# Changing a nanobody's interface with ribonuclease VapC

The target is the bacterial ribonuclease VapC: MSEGFVADSSVGVAWAVPAQASAAADELLDRMAAGTPLVVPALWPFEVANSLLVLLRRKKLLAAERDRAIAALARLPLVVDDDGPRLALGTISELAAEHGLSVYDATYLELAVRRKLPLASRDEALRKAAQRCHVKLLL

The starting binder is a nanobody (VHH): QVQLAESGGGLVQPGGSLRLSCSASGGILNAAYLGWYRQAPGKQRELVASILYFTRIVTNYADSVKGRFTISRDNVEKRVYLEMNNLKPEDTAVYYCNARYNGKNYWGQGTQVTVSS

In silico complex, binder last:
């Protein structure tokens, strides 16, 4: 069995919003179907929910489409990491400062480093920071 | 309490067919991930087939069963099925239903499938 992967909210949006779909994100669904755990910080549901709300407010997502995306994402077999709040004012803040990331992005990077898991993200700054930390990128 | 229950196992001749069924109680029917695993004596439990029922339906099969087994999900009857055709002696195992929901793995107690002359 695979040990898992970390994904940020950009990947969640790619899965749940057809206009955002990509082949790379779809391949991660294949890994999940094969039993690979999706590991996320507790922050992830808040970030993906906010992303959908932003799309709605910018008229890039209909209300019914948002409702369907939320319902679908709520069913995902997430493995939630609970250590982020404990690390937020220490290791995560230091990592954010070191790599020029938001604390929110650094939370994903810290999780991938600590659990020795690959990271999936469409965010270029986070992807570059992951490379500097020798975290394998799946996208 | 959330529970999974398998049925449909039995003794069958090589080349035969069986249909396994898994029923679920509680909130587990909302799980996107459902799978069938099997364990033969002296071997580790292995994935046989899985279905990720999400914004897209994604199925996955072990190489040893591709073309012979089909996983499906019936949301109306609240069941997951494994159609097993052209059964071989090496398919003999206990078959387990698995659901991954709310951060947890759920397993049934298993159903025995025996393929023998």
């Amino acid at each position: 069995m695979s040990e898992g992967f970390v994904a940020d909210s950009s990947v969640g949006v790619a899965w749940a919003v057809p206009a955002q779909a990509s082949a790379a994100a779809d391949e991660l669904l294949d890994r999940m179907a094969a039993g690979t755990p999706l590991v996320v910080p507790a922050l992830w549901p808040f970030e993906v929910a906010n992303s959908l709300l932003v799309l709605l407010r910018r008229k890039k997502l209909l209300a019914a489409e948002r409702d369907r995306a939320i319902a679908a994402l709520a069913r995902l077999p997430l493995v939630v990491d609970d250590d982020g709040p404990r690390l937020a004012l220490g290791t995560i803040s230091e990592l954010a400062a070191e790599h020029g990331l938001s604390v929110y992005d650094a939370t994903y990077l810290e999780l991938a480093v600590r659990r020795k898991l690959p990271l999936a993200s469409r965010d270029e700054a986070l992807r570059k920071a992951a490379q500097r930390c020798h975290v394998k990128l799946l996208l | 309490q959330v529970q999974l229950a398998e049925s449909g196992g039995g003794l069958v001749q090589p080349g035969g067919s069986l249909r396994l069924s898994c029923s679920a109680s509680g909130g587990i029917l909302n799980a996107a991930y459902l799978g069938w695993y099997r364990q033969a004596p002296g071997k580790q439990r292995e994935l046989v087939a899985s279905i990720l029922y999400f914004t897209r339906i994604v199925t996955n099969y072990a190489d040893s069963v591709k073309g012979r087994f089909t996983i499906s999900r019936d949301n109306v009857e609240k069941r997951v099925y494994l159609e097993m055709n052209n059964l071989k002696p090496e398919d003999t195992a206990v078959y387990y239903c698995n659901a991954r929901y709310n951060g947890k793995n759920y397993w049934g107690q298993g159903t025995q499938v025996t393929v023998s002359s």

Residues are numbered sequentially along each chain, without an antibody scheme. All structures and binding effects here are computed, and experiments would be needed to confirm them.

The site is largely helical. Among the nanobody's three binding loops, CDR2 covers a hydrophobic patch formed by target Trp15, Leu29, Ala72, Leu73 and Leu76. CDR1 meets target Arg75, Pro77 and the stretch around Ala33, while CDR3 touches target Gly35. Each variant is made from, and compared with, the best design so far, called the template.

## N102F

Binder Asn102, in CDR3, has no steady contact with the target. Changing it to phenylalanine is predicted to strengthen binding, and this variant becomes the template. Phe102 rests against target Pro45, Ala74 and Leu78 and forms a backbone hydrogen bond with Leu76. The ring probably buries nonpolar surface that the small, polar asparagine leaves uncovered.

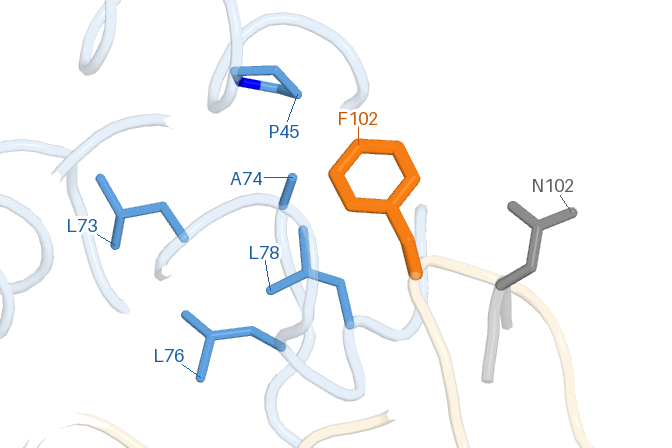
N102F is shown with the old side chain in gray, the new in orange, and target residues including Pro45, Ala74 and Leu78 in blue. The close-ups each come from a single predicted structure, whose polar contacts are dashed; the description keeps to bonds found in a majority of the models.

## A32I, Y33I and T55P

In CDR1, Ala32 hydrogen-bonds to the backbone of target Arg75, and Tyr33 lies against target Met32, Ala33, Gly35 and Pro77. In CDR2, Thr55 bonds to the backbone of target Trp15.

The variant comes out far behind in the prediction. No reliable arrangement of the complex emerges, so contacts cannot explain the loss.

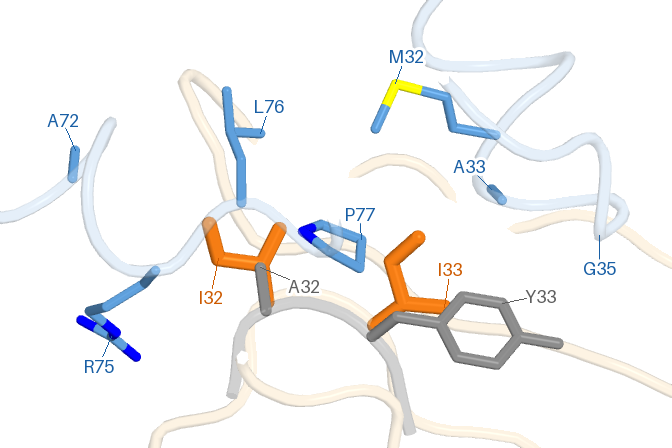
Y33I and A32I appear with target Met32, Ala33, Arg75 and Pro77.

## A32S, S50N, F54V and V58T

Binder Ala32 meets target Arg75. In CDR2, Ser50 bonds to the backbone of target Ala33, Phe54 covers the hydrophobic patch, and Val58 touches target Asp30 and Ala33.

These changes are expected to reduce affinity sharply, and the template stays. The binder cannot be placed with confidence. Removing the ring from the patch is one possible cause, though no change is isolated.

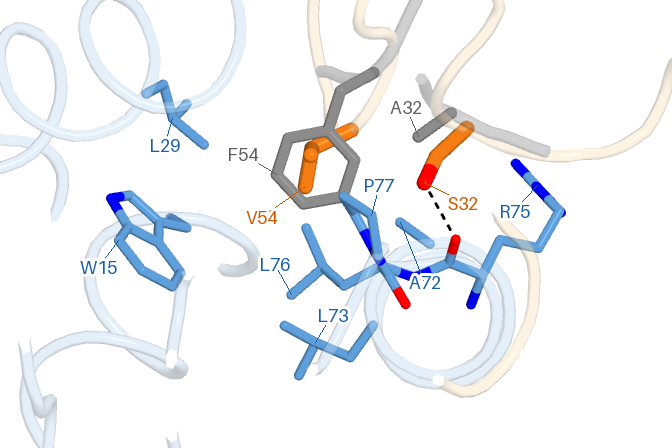
F54V and A32S are drawn with target Trp15, Leu29, Ala72 and Arg75.

## F54V, T55F, V58I and G103Y

Binder Phe54 occupies the hydrophobic patch, with Thr55 bonded to target Trp15 and binder Val58 against target Asp30 and Ala33. In CDR3, Gly103 pairs its backbone with that of target Leu78.

This combination is predicted to stabilize the complex and becomes the template. Phe55 takes over the patch and also reaches target Ala16, while Val54 keeps only target Ala72. Ile58 meets target Leu29 and Ala33, Tyr103 touches target Val80, and the bond to target Leu78 passes to Phe102. Binder Ala32 loses its backbone bond. Valine at 54 may be acceptable here because a neighboring ring fills the vacated space.

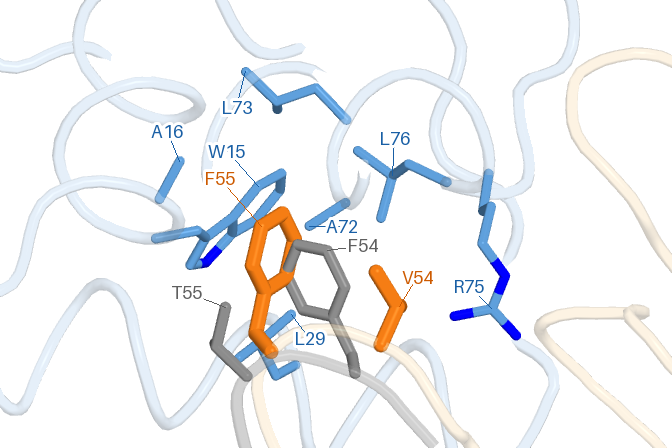
T55F and F54V appear with target Trp15, Ala16, Leu29, Ala72 and Leu76.

## N30D

Binder Asn30, in CDR1, hydrogen-bonds through its backbone to target Arg75. With aspartate, the variant comes out about level in the prediction, so the template is kept. The new residue only grazes Arg75, which suggests that an opposite charge adds little unless the loop positions it well.

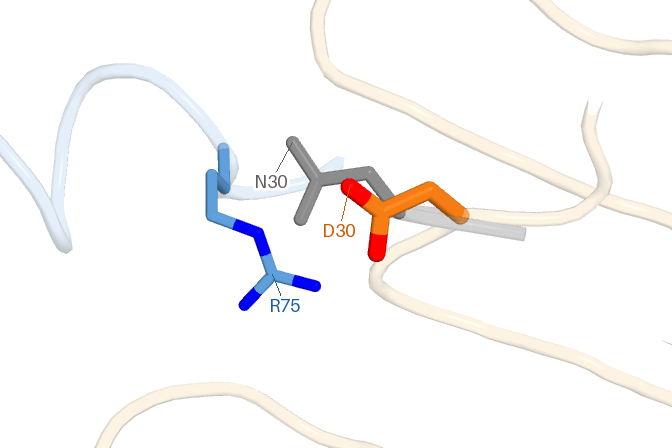
N30D is shown with target Arg75.

## F55D, I58V, F102R and Y103G

Binder Phe55 fills the hydrophobic patch, and Ile58 touches target Leu29 and Ala33. In CDR3, Phe102 rests on target Ala74 and Leu78, and Tyr103 on target Val80.

The variant is predicted to weaken binding greatly. Asp55 touches only target Ala16 and Pro18, Val58 keeps only target Leu29, and Arg102 scarcely reaches target Leu78, although Gly103 regains its backbone bond. Charged groups are costly to strip of water, so they probably make poor replacements for rings on these nonpolar surfaces.

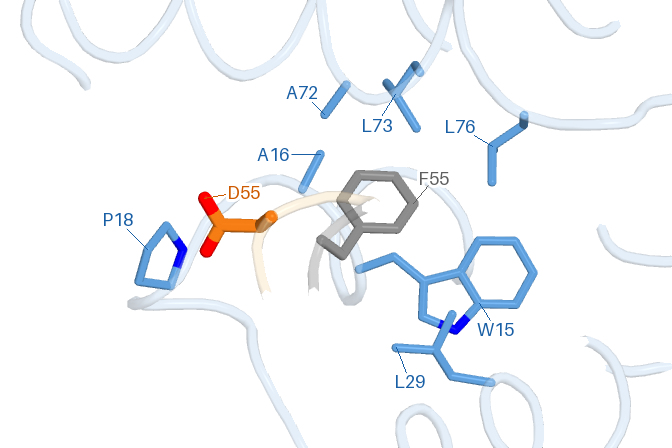
F55D is drawn with target Trp15, Ala16, Pro18 and Leu29.

## R100G

Binder Arg100, in CDR3, bonds to the backbone of target Gly35 and lies against Gly35 and Pro77. Glycine here is predicted to destabilize the complex. Gly100 hardly contacts target Pro77, and Phe102 loses its backbone bond to target Leu78. Lost side-chain contact and a more flexible loop may both contribute.

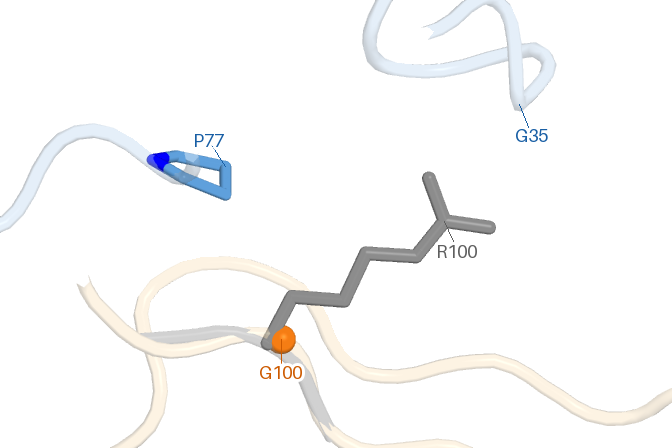
R100G appears with target Gly35 and Pro77.

## N30D, A32G and L34N

Within CDR1, Asn30 bonds through its backbone to target Arg75, Ala32 touches target Arg75 and Pro77, and Leu34 has no lasting target contact.

The variant comes out ahead in the prediction, and all three changes enter the template. Binder Asp30 now forms a salt bridge with target Arg75, and Gly32 restores the backbone pairing with it. Binder Tyr33 and Leu52 gain contact with target Pro77. Since N30D alone makes no clear difference, glycine may let the loop settle where the charge is useful. Binder Asn34 makes no steady contact, but could act indirectly.

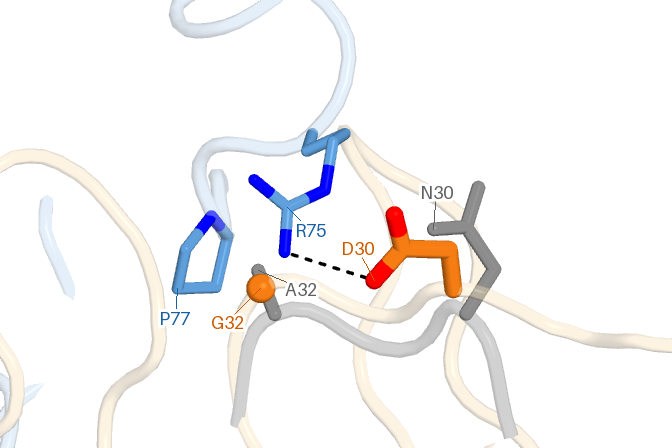
A32G and N30D are shown with target Arg75 and Pro77.

## G32A, Y33D, L52P and V54L

Binder Gly32 pairs with target Arg75, and Tyr33 covers target Ala33, Gly35 and Pro77. In CDR2, Leu52 touches target Leu29, Ala33 and Pro77, while Val54 meets target Ala72 and Leu76.

The changes are expected to reduce affinity greatly. The binder sits differently: Pro52 has no steady contact, and the other changed residues only brush the target around Arg75. Losing the tyrosine ring and constraining CDR2 with proline could each disturb the fit.

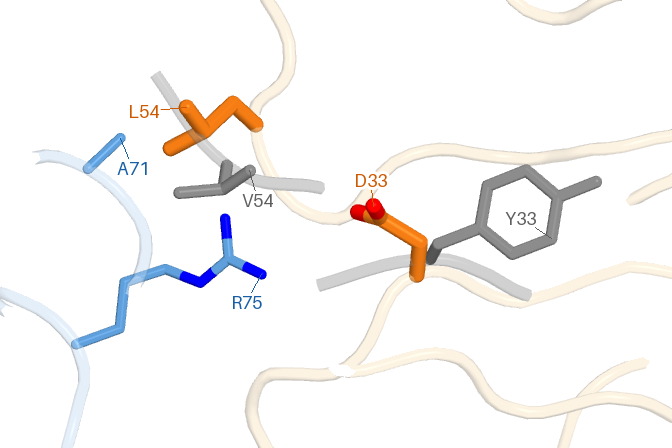
Y33D and V54L appear with target Ala71 and Arg75, with the old binder laid onto the new pose.

## Y33W, L52P and Y53W

Binder Tyr33 and Leu52 both lie against target Ala33 and Pro77, and the backbone of binder Tyr53 bonds to target Arg75.

In the prediction, this variant falls far behind. It yields no dependable structure from which to read a cause. L52P recurs from the previous variant, but the bulky tryptophans are also suspects.

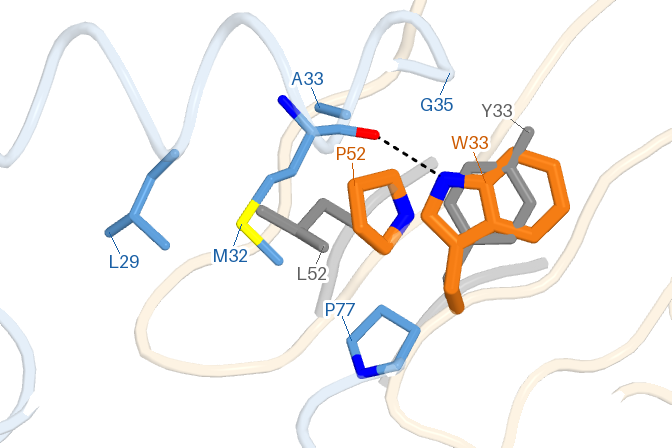
Y33W and L52P are drawn with target Leu29, Ala33, Gly35 and Pro77.

## D30E, Y33F and Y103F

Binder Asp30 holds the salt bridge to target Arg75, and Tyr33 covers target Ala33, Gly35 and Pro77. In this template, Tyr103 only skims target Leu78 and Val80.

Predicted binding is essentially unchanged, and the template stays. Phe33 keeps the tyrosine's contacts, suggesting that the hydroxyl is dispensable. Glu30 barely reaches target Arg75 and binder Arg100 loses its hydrogen bond, but Phe103 settles against target Val40, Pro45, Leu78 and Val80. The gains and losses may cancel.

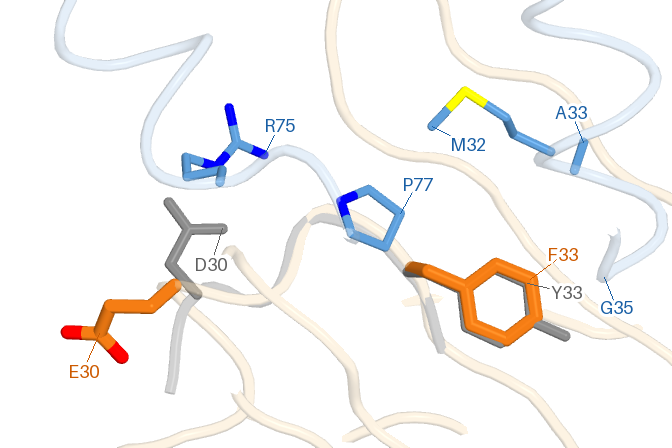
Y33F and D30E appear with target Ala33, Gly35, Arg75 and Pro77.

## D30S

Binder Asp30 engages target Arg75 through both its backbone and its charged side chain. Serine is predicted to weaken binding. Ser30 has only a faint contact with Arg75, so the negative charge probably helps in this version of CDR1.

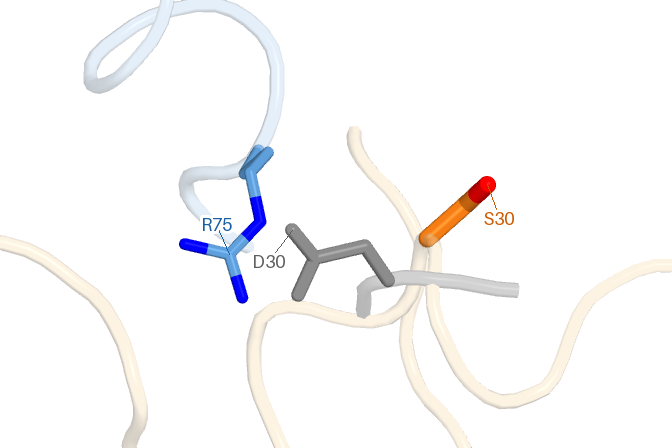
D30S is shown with target Arg75.

## Y33D, V54I, Y101F and F102W

Binder Tyr33 covers the surface around target Gly35, Val54 meets target Ala72 and Leu76, and Tyr101 leans on target Arg75. Phe102 sits against target Pro45, Ala74 and Leu78.

Together the changes are predicted to destabilize the complex severely. The binder's placement is too uncertain to give new contacts. Aspartate at 33 is the most drastic chemical change, though tryptophan at 102 might also crowd its site.

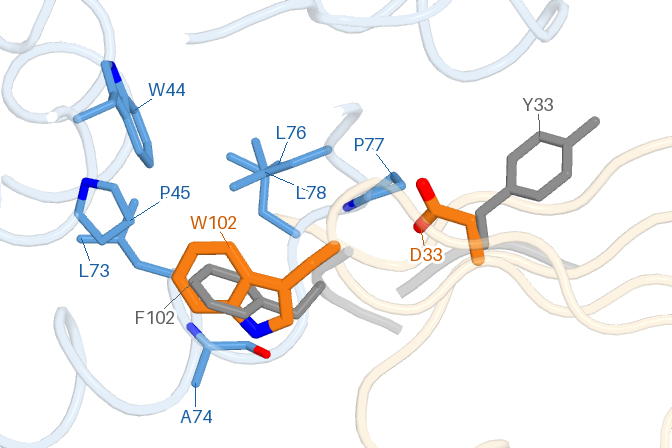
F102W and Y33D appear with target Trp44, Pro45, Pro77 and Leu78, with the variant laid onto the template's pose.

## L52I, V54L, R56K and R100K

Binder Leu52 touches target Leu29, Ala33 and Pro77, and Val54 touches target Ala72 and Leu76. Arg56, in CDR2, bonds to the backbone of target Asp26 and forms a salt bridge with target Asp30. Arg100 bonds to target Gly35.

The variant comes out behind in the prediction. Ile52 shifts to target Met32 and Ala33, and Leu54 to target Arg75 and Leu76. Lys56 forms a salt bridge with target Asp26 and Lys100 retains target Pro77, but neither keeps its arginine's bond to the target backbone. Shape and hydrogen-bonding geometry seem to matter even when charge is preserved.

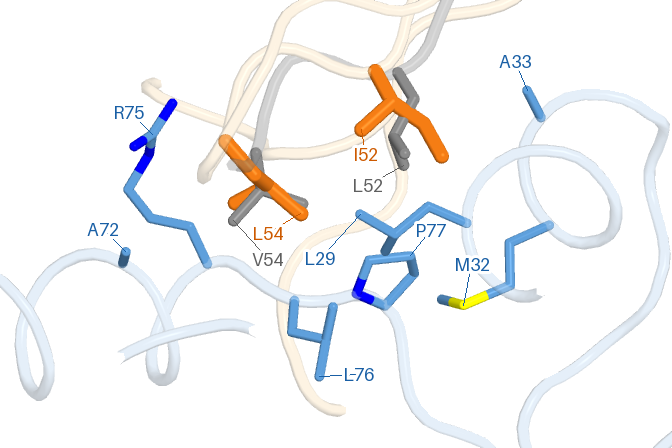
V54L and L52I are drawn with target Leu29, Met32, Ala33, Arg75 and Leu76.

## Y33H, L52Y and F102L

Binder Tyr33 and Leu52 share target Ala33 and Pro77, while Phe102 rests on target Pro45, Ala74 and Leu78 and pairs with the target backbone.

This set is expected to reduce affinity markedly. Tyr52 preserves the leucine's contacts, but His33 hardly meets the target, and Leu102 keeps only target Ala74. Binder Asp30 and Ser50 also lose hydrogen bonds, though others form. The smaller side chains at 33 and 102 plausibly cover too little surface.

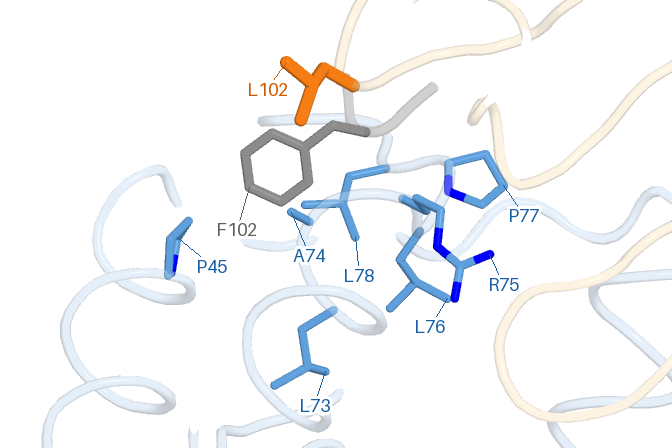
F102L appears with target Pro45, Ala74, Leu76 and Leu78.

## D30N, R56M, R100W and Y101D

Binder Asp30 and Tyr101 both contact target Arg75. Arg56 engages target Asp26 and Asp30, and Arg100 meets target Gly35 and Pro77.

The variant is predicted to weaken binding greatly. Asn30 and Met56 have no steady contacts, Asp101 only grazes target Arg75, and Trp100 keeps target Pro77 without the bond to Gly35. Removing the salt bridges together with these other contacts probably compounds the loss.

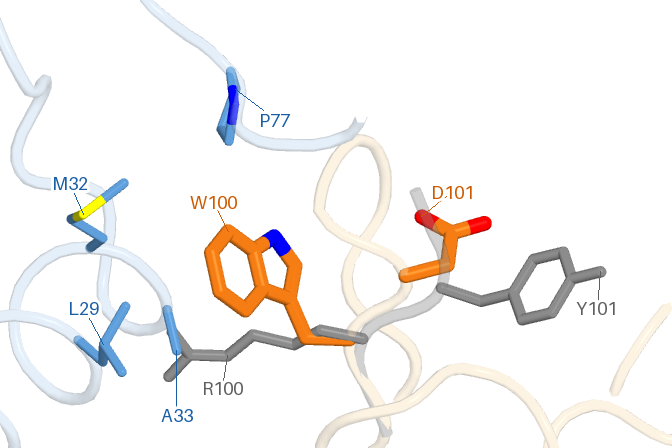
R100W and Y101D are shown with target Leu29, Met32, Ala33 and Pro77, with the old binder laid onto the new pose.

## F102Q

Binder Phe102 lies on target Pro45, Ala74 and Leu78, with backbone bonds to Leu76 and Leu78. Glutamine is predicted to destabilize the complex. Gln102 holds no steady contact, and binder Tyr101 loses target Arg75. As with the original asparagine, a polar amide seems poorly matched to this surface.

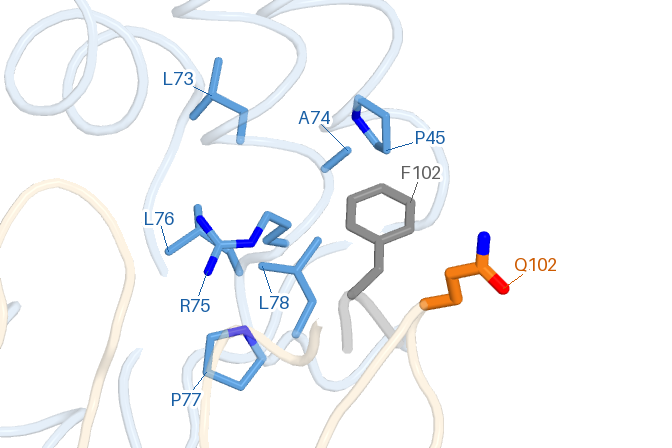
F102Q is drawn with target Pro45, Ala74, Arg75 and Leu78.

## The resulting design

The best design carries N30D, A32G, L34N, F54V, T55F, V58I, N102F and G103Y. It comes out far ahead of the starting nanobody in the prediction, with a confidently modelled interface.

Its sequence is: QVQLAESGGGLVQPGGSLRLSCSASGGILDAGYNGWYRQAPGKQRELVASILYVFRIITNYADSVKGRFTISRDNVEKRVYLEMNNLKPEDTAVYYCNARYFYKNYWGQGTQVTVSS

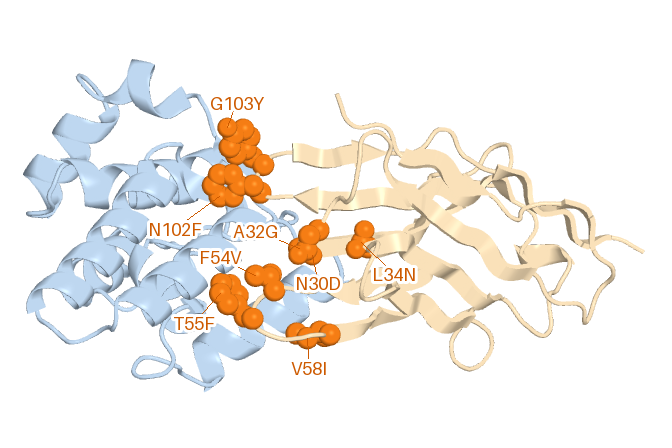
The final complex is shown with the target in pale blue, the binder in pale orange, and side chains that differ from the start as orange spheres.

## What this target wants from a binder

The predictions favor aromatic rings on two nonpolar surfaces. Phe102 on target Pro45, Ala74 and Leu78 has the clearest support, from single changes. Phe55 fills the patch around target Trp15 and Leu29, although its benefit is inferred from grouped changes.

Around target Arg75, they favor binder Asp30 together with Gly32. They also favor keeping Arg100 and, on less direct evidence, Arg56 near the target's aspartates, Leu52, and tyrosine or phenylalanine at binder position 33.

The predictions argue against a polar amide at 102, serine at 30 and glycine at 100. Charges at 55 or 102, aspartate at 33 and proline at 52 also look best avoided, though each appears only alongside other changes.